User: The target is an acyl carrier protein from Nonomuraea longispora: MNQTAERMSDIREIVAEVLELSPEEISESGDFIEEYGADSMSAIEILAGLDRHFDIEIPQEHLAQMRNLREVYAVVAREASWEV
The starting antibody Fv is: VH: EVQLQESGPSLVKPSQTLSLTCSVTGDSRRSFALSWIRKFPGNKLEYMGYILSSGSAYYHPSLKSRISITRDTSKNQYYLQLNSVTTEDTATYYCARNFLLYWGQGTSVTVSS VL: DIVLTQSPATLSVTPGDSVSLSCRASQSVRQNLHWYQQKSHESPRLLIKYASFRLSGIPSRFSGSGSGTDFTLSINSVETEDFGMYFCQQFKGKRVTFGGGTKLEIK

Computed backbone of the complex, before any changes:
């Protein structure tokens, strides 16, 4: 699995754990609130899990942007300074 | 229903490696992130680390030089290895699902010569 | 490390009493604090997450409050099944840590 796919897989698993879903149930563009019923606490849990796993500190102002896996990946990649 | 069960030796000698297994049953559709936690005599709890199904792991910095958490997805089993143990590693060891915090029953390990 | 100090270490009460258990953090953890119960010969059970959100299936007599450095677990009218250890846990810092626990015992 290439590095981008592995990183997305880790993000997907962290999000799935918070949302109490299987990773396979979450599409890259699926809105966490509208499709999976996430609430404001889910967003905080996701941010905390990502910070811990990737050893970063995502500013909370980005929570509104983090509505699907693709957006979460973009935020994490920026905060972790990944090559894109 | 998800069940977690720890297993391994109850007695380990100082300087040896402690090896424990967590067997997970009853869950075919949930994330497989798995954490290890230990409880010392005197009821102090310590979070040791976790592993994702991808194999990515996070270790508490105080243990990072001695700890390894791995998995075998074909057996739905997770493993803890703690190197160079001392009597201070005597504890009850638990596995748990990381963000849902469903805990196993725990297994007691004594480190003694 | 963020140190969590729980007080009192032991709390002796009669069933029906209402009690408050304290957890103080050495630095702000905002609302990133969980409360667990551990009864004798059982595994820890999560009661309250994010300082104040009681999990489904946890009796309403349990409640949590606080933010920053000072947190409280309240049990309104303690029942006999509530005796045991209570732990707080923070997850704001890179090192996840637990408090030392409060033992709730029958007077």
Where do they meet?

Model: On a largely helical, acidic surface. The heavy chain faces target Asp10, Glu13, Glu17, Glu20 and His53; the light chain faces Met41, Ile44, Glu45 and Asp55. Numbering is sequential along each chain, and residues not marked heavy or light are the target's. Every structure and effect on binding here comes from computation, not experiment.

User: What does heavy p.Ser53Arg do?

Model: This CDR-H2 serine hydrogen-bonds to Glu13 through both backbone and side chain. The substitution is predicted to be neutral. Arginine keeps the backbone bond and rests against Glu13 and Pro23, perhaps offsetting the lost hydroxyl. The starting design remains the incumbent, the best so far.

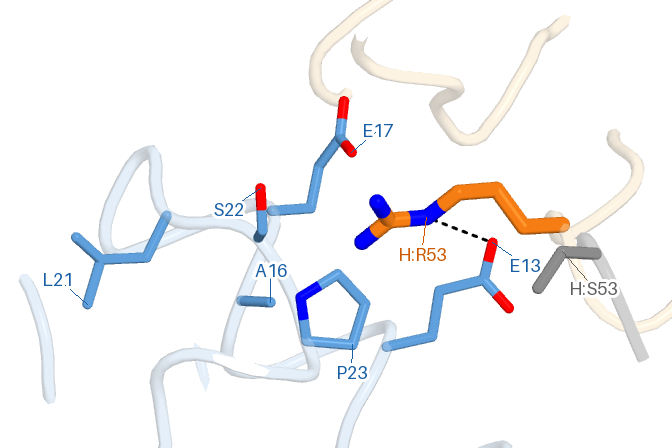
Heavy p.Ser53Arg near Glu13 and Pro23, with the old side chain gray, the new orange and target residues blue. Dashes in these pictures mark polar contacts in a single prediction; the description keeps to bonds found in a majority of the models.

User: And heavy p.Ser53Tyr?

Model: Replacing the same Glu13 partner, it is expected to make little difference. The backbone bond survives again, suggesting it matters more than the side chain.

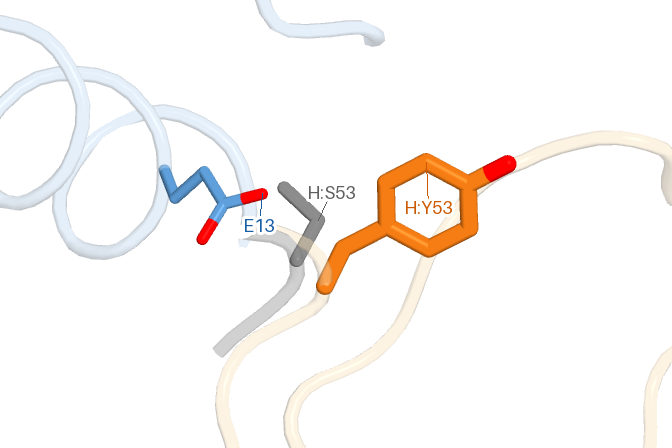
Heavy p.Ser53Tyr beside Glu13.

User: What about heavy p.Arg30Ser + p.Ala33Ser?

Model: In CDR-H1, the arginine lies against Glu20 and bonds to its backbone, while the alanine grazes Glu13 and Glu17. This design is expected to be a stronger binder and becomes the incumbent. Heavy Ser30 has no lasting contact, but heavy Ser33 bonds to Glu17 through backbone and hydroxyl, as heavy Arg97 loses its salt bridge there. The new bonds may explain the gain, though neither substitution is tested alone.

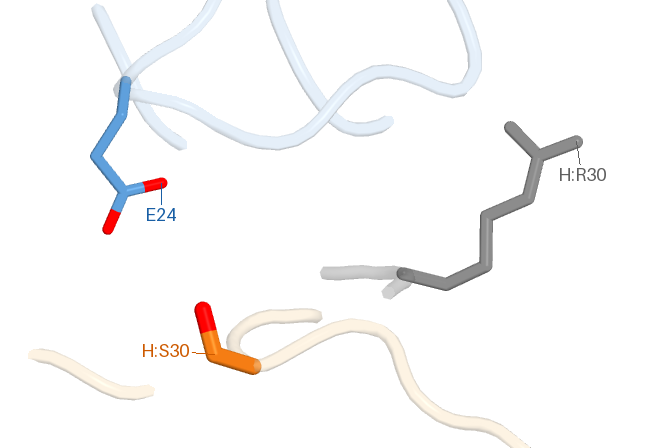
Heavy p.Arg30Ser near Glu24, with the old binder laid onto the new pose.

User: How does heavy p.Arg29Ile fare?

Model: In the incumbent, this CDR-H1 arginine only brushes Glu20 and Ser22. The substitution is expected to hurt. Isoleucine holds no contact; losing positive charge near an acidic surface could matter, but the contacts explain little.

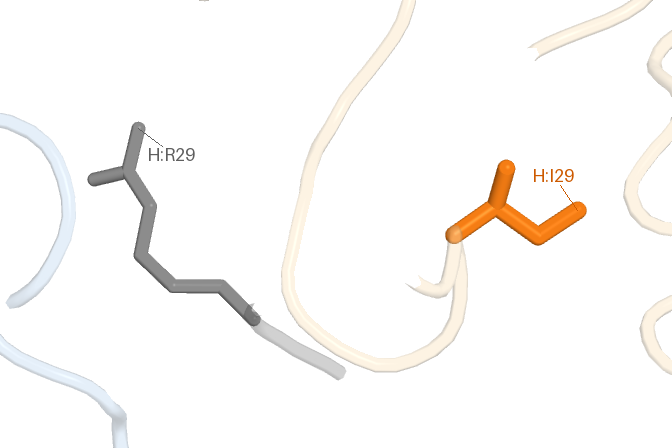
Heavy p.Arg29Ile, with the old binder laid onto the new pose and no target residue close enough to draw.

User: And heavy p.Leu52Ile?

Model: The CDR-H2 leucine sits against Asp10 and His53. Its isomer is predicted to bind more weakly. Both contacts fade, probably because branching nearer the backbone fits this spot poorly.

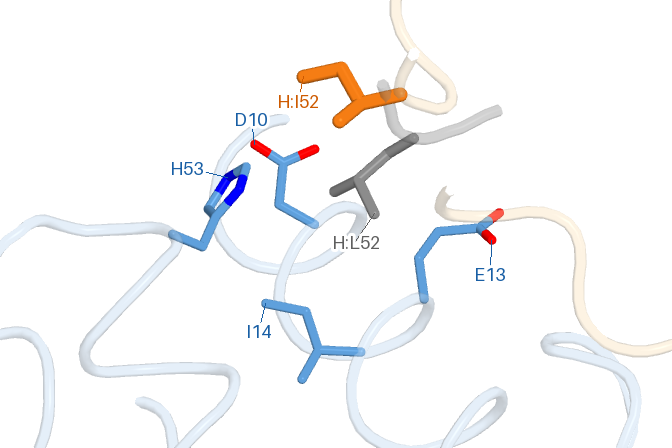
Heavy p.Leu52Ile among Asp10, Glu13, Ile14 and His53.

User: What happens with heavy p.Tyr50Arg?

Model: This CDR-H2 tyrosine presses against Arg52 and His53 and hydrogen-bonds to the latter. The design is expected to be a much weaker binder. No reliable pose emerges, so the reason is uncertain, but it plausibly trades a fitted ring for repulsion from Arg52.

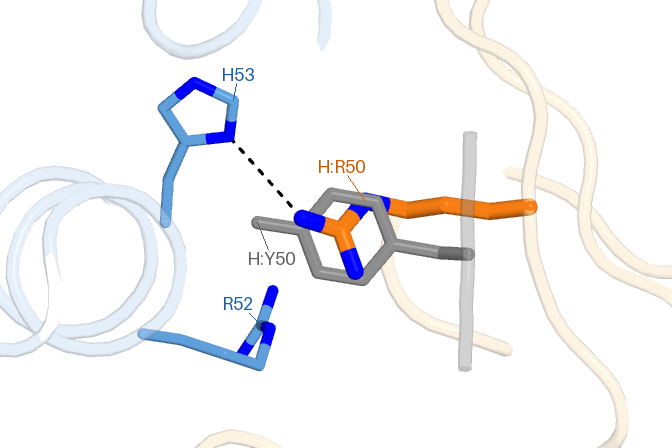
Heavy p.Tyr50Arg near Arg52 and His53.

User: What about heavy p.Ser56Val?

Model: The serine, also in CDR-H2, hydrogen-bonds to Asp10. Valine is predicted to be deleterious. It has no hydroxyl to offer the carboxylate and loses touch with the target.

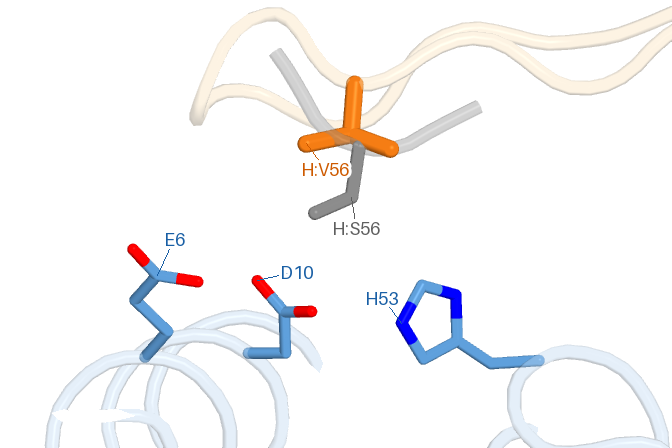
Heavy p.Ser56Val near Glu6, Asp10 and His53.

User: And heavy p.Ser56Thr?

Model: Threonine retains a hydroxyl where serine meets Asp10. It too is expected to hurt. It merely skims Asp10 and His53, so the branching it shares with valine may spoil the bonding geometry.

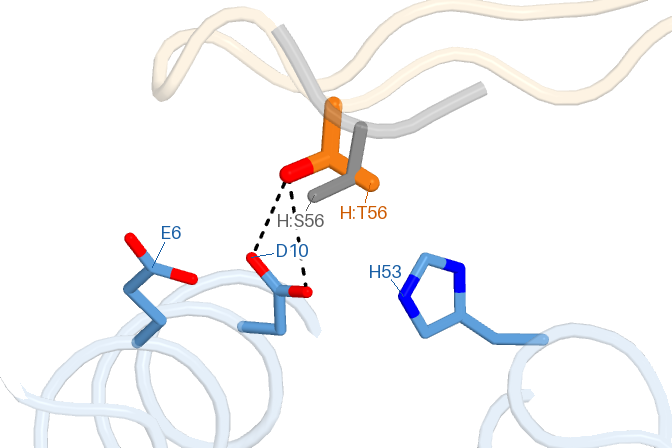
Heavy p.Ser56Thr near Glu6, Asp10 and His53.

User: What does heavy p.Leu52His do?

Model: It puts a polar ring where leucine meets Asp10 and His53. The design is predicted to bind more weakly. Histidine hardly reaches Glu13 and His53, the pose moves, and heavy Ser33, Tyr50 and Ser54 each lose a hydrogen bond. Leucine's shape seems to seat its neighbours.

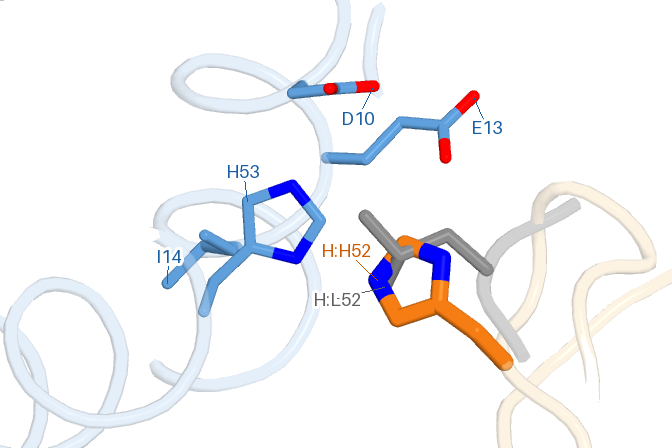
Heavy p.Leu52His among Asp10, Glu13, Ile14 and His53.

User: How about light p.Lys49Trp?

Model: This framework lysine forms a salt bridge with Glu45. Tryptophan is predicted to be strongly deleterious. The complex cannot be placed with confidence; a bulky, uncharged ring may simply not suit this spot.

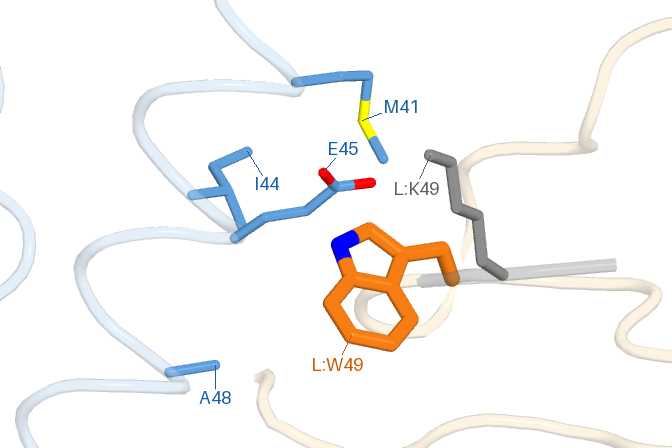
Light p.Lys49Trp near Met41, Ile44, Glu45 and Ala48.

User: And light p.Lys94Gln?

Model: The CDR-L3 lysine lies against Asp55. The substitution is predicted to be neutral. Glutamine keeps that contact and bonds to the backbones of Arg52 and His53, possibly compensating for the missing charge.

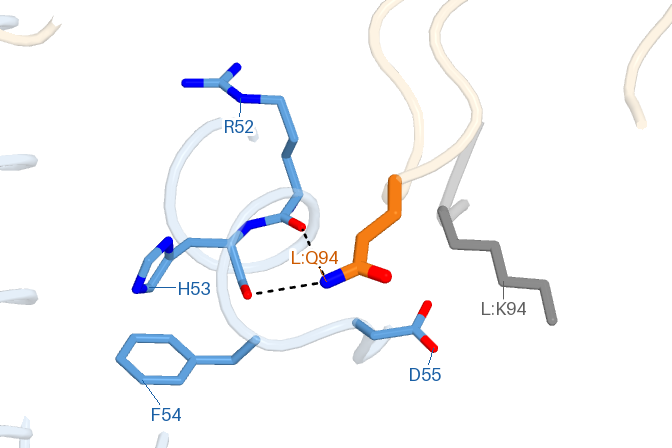
Light p.Lys94Gln near Arg52, His53 and Asp55.

User: What about light p.Val96Ile?

Model: This CDR-L3 valine scarcely meets Arg52. Binding is expected to stay about the same. Isoleucine reaches Arg52, but heavy Phe99 leaves it for Val18, which looks like an even trade. The incumbent still carries only the two CDR-H1 serines.

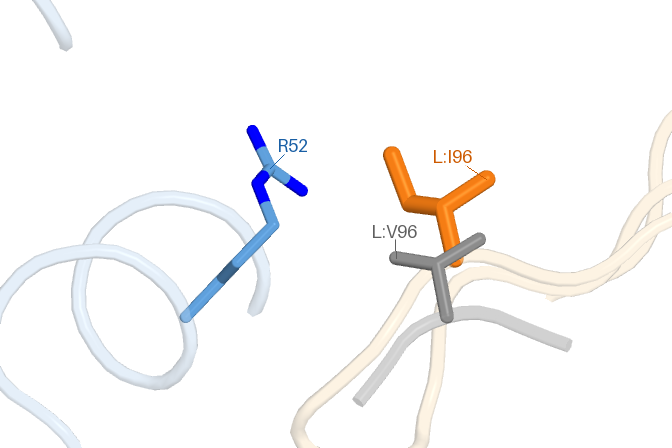
Light p.Val96Ile beside Arg52.

User: What happens with light p.Arg30Ser?

Model: This CDR-L1 arginine makes a salt bridge with Asp51. The design is predicted to bind much more tightly and becomes the incumbent. Serine just grazes Ile44, and light Lys49 loses its bridge to Glu45, but heavy Leu52 gains Glu13 while heavy Ser54 and Ser56 reach Glu6. Removing the long side chain may let CDR-H2 settle more closely.

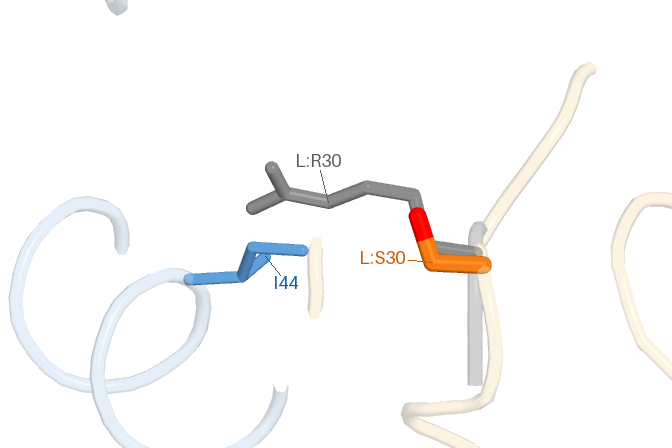
Light p.Arg30Ser near Ile44, with the old binder laid onto the new pose.

User: And light p.Phe91Pro + p.Lys92Arg?

Model: These CDR-L3 residues now rest on Glu45 and Ile44, respectively. The pair is expected to hurt. Proline only brushes Arg52, arginine only brushes Glu57, and CDR-H2 lets go of Glu6 and Ile14. Proline may distort the loop, but the two effects cannot be separated.

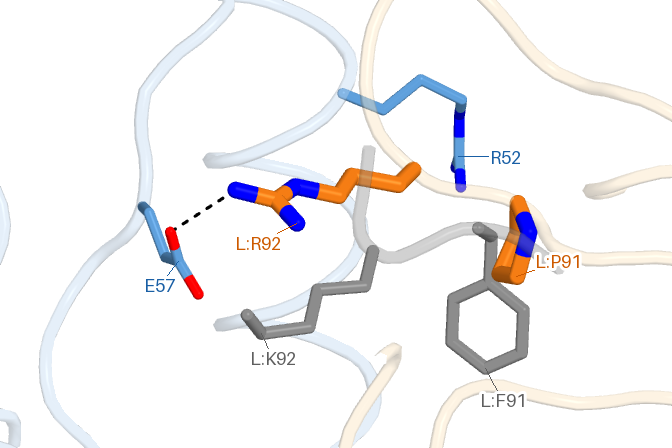
Light p.Phe91Pro + p.Lys92Arg near Arg52 and Glu57, with the old binder laid onto the new pose.

User: What about heavy p.Leu52Phe + p.Ser53Tyr?

Model: The leucine now nestles among Asp10, Glu13, Ile14 and His53, and the serine bonds to Glu13. This is expected to be a far weaker binder. Tyrosine bonds to Ser9 and Asp10, but the pose shifts and heavy Tyr50 loses His53. Tyrosine alone is predicted to be neutral in the starting design, so phenylalanine's bulk, or the two rings together, may be responsible.

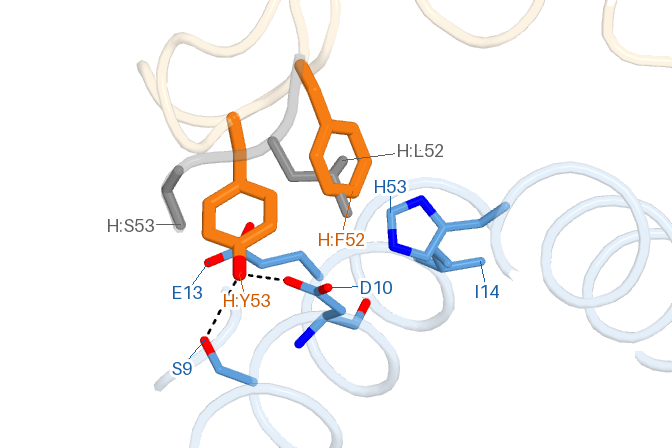
Heavy p.Leu52Phe + p.Ser53Tyr near Ser9, Asp10, Glu13, Ile14 and His53.

User: How does light p.Phe91Ser fare?

Model: The phenylalanine lies against Glu45. Serine is predicted to be beneficial, and this design becomes the incumbent. Both light Ser91 and light Asn32 now hydrogen-bond to Glu45, whose carboxylate probably prefers polar donors to a hydrophobic ring.

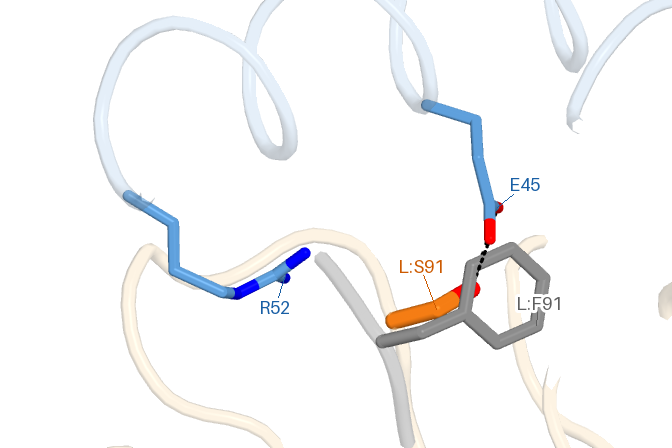
Light p.Phe91Ser near Glu45 and Arg52.

User: And heavy p.Tyr58Gly + light p.Gly93Arg?

Model: Both positions hold Arg52, the CDR-H2 tyrosine by packing and the CDR-L3 glycine by a backbone hydrogen bond. The design is predicted to bind far more weakly. Light Arg93 bridges to Asp55 and Glu57, but both original contacts vanish and the pose moves. Either substitution could be responsible.

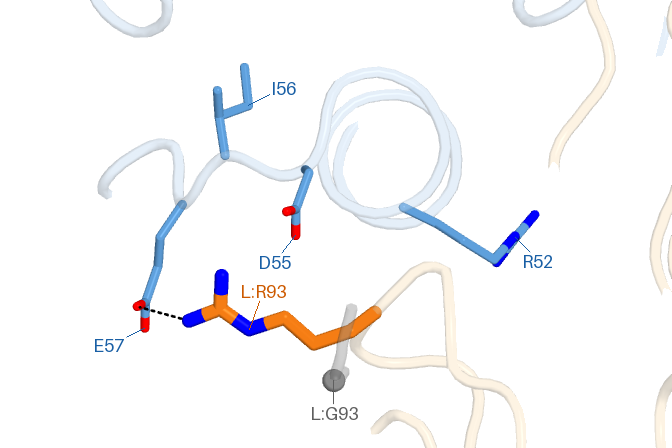
Light p.Gly93Arg near Arg52, Asp55 and Glu57, with the old binder laid onto the new pose.

User: What does light p.Gly93Ser do?

Model: It changes only the glycine whose backbone bonds to Arg52. This is expected to hurt greatly. The bond disappears, the pose shifts and heavy Tyr58 slips off Arg52. As with arginine, a side chain here may crowd the site or prevent a backbone shape that glycine allows.

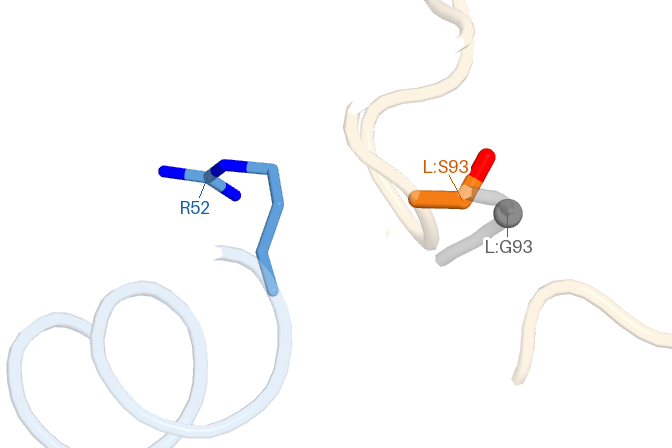
Light p.Gly93Ser beside Arg52, with the old binder laid onto the new pose.

User: Which design comes out best?

Model: The one carrying heavy p.Arg30Ser + p.Ala33Ser and light p.Arg30Ser + p.Phe91Ser, predicted to bind far more tightly than the start, with a confidently modelled interface: VH: EVQLQESGPSLVKPSQTLSLTCSVTGDSRSSFSLSWIRKFPGNKLEYMGYILSSGSAYYHPSLKSRISITRDTSKNQYYLQLNSVTTEDTATYYCARNFLLYWGQGTSVTVSS VL: DIVLTQSPATLSVTPGDSVSLSCRASQSVSQNLHWYQQKSHESPRLLIKYASFRLSGIPSRFSGSGSGTDFTLSINSVETEDFGMYFCQQSKGKRVTFGGGTKLEIK

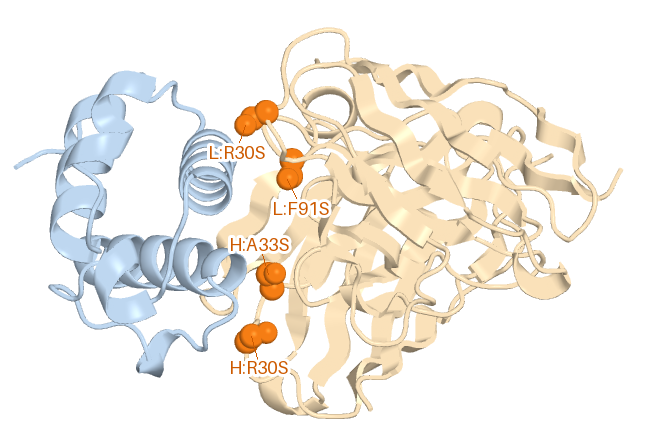
The whole final complex, with the target pale blue, the binder pale orange and side chains that differ from the start as orange spheres.

User: What does this target want from a binder?

Model: The predictions favor small hydrogen-bond donors facing its carboxylates: heavy Ser33 at Glu17, heavy Ser54 and Ser56 around Asp10 and Glu6, and light Ser91 and Asn32 at Glu45. They also favor closely fitted packing, with heavy Leu52 against Ile14 and His53 and heavy Tyr50 on His53. Arg52 is held by heavy Tyr58 and the backbone of light Gly93.

Despite the acidic surface, positive charge is not uniformly favored. Serine is preferred to arginine at light 30, yet heavy Arg29 and light Lys49, which ends up bridging to Glu20, appear worth keeping. Heavy 53 and light 94 and 96 tolerate the single substitutions tried.

The predictions argue against branching at heavy 56, reshaping heavy Leu52, arginine at heavy 50, tryptophan at light 49 and adding a side chain at light 93.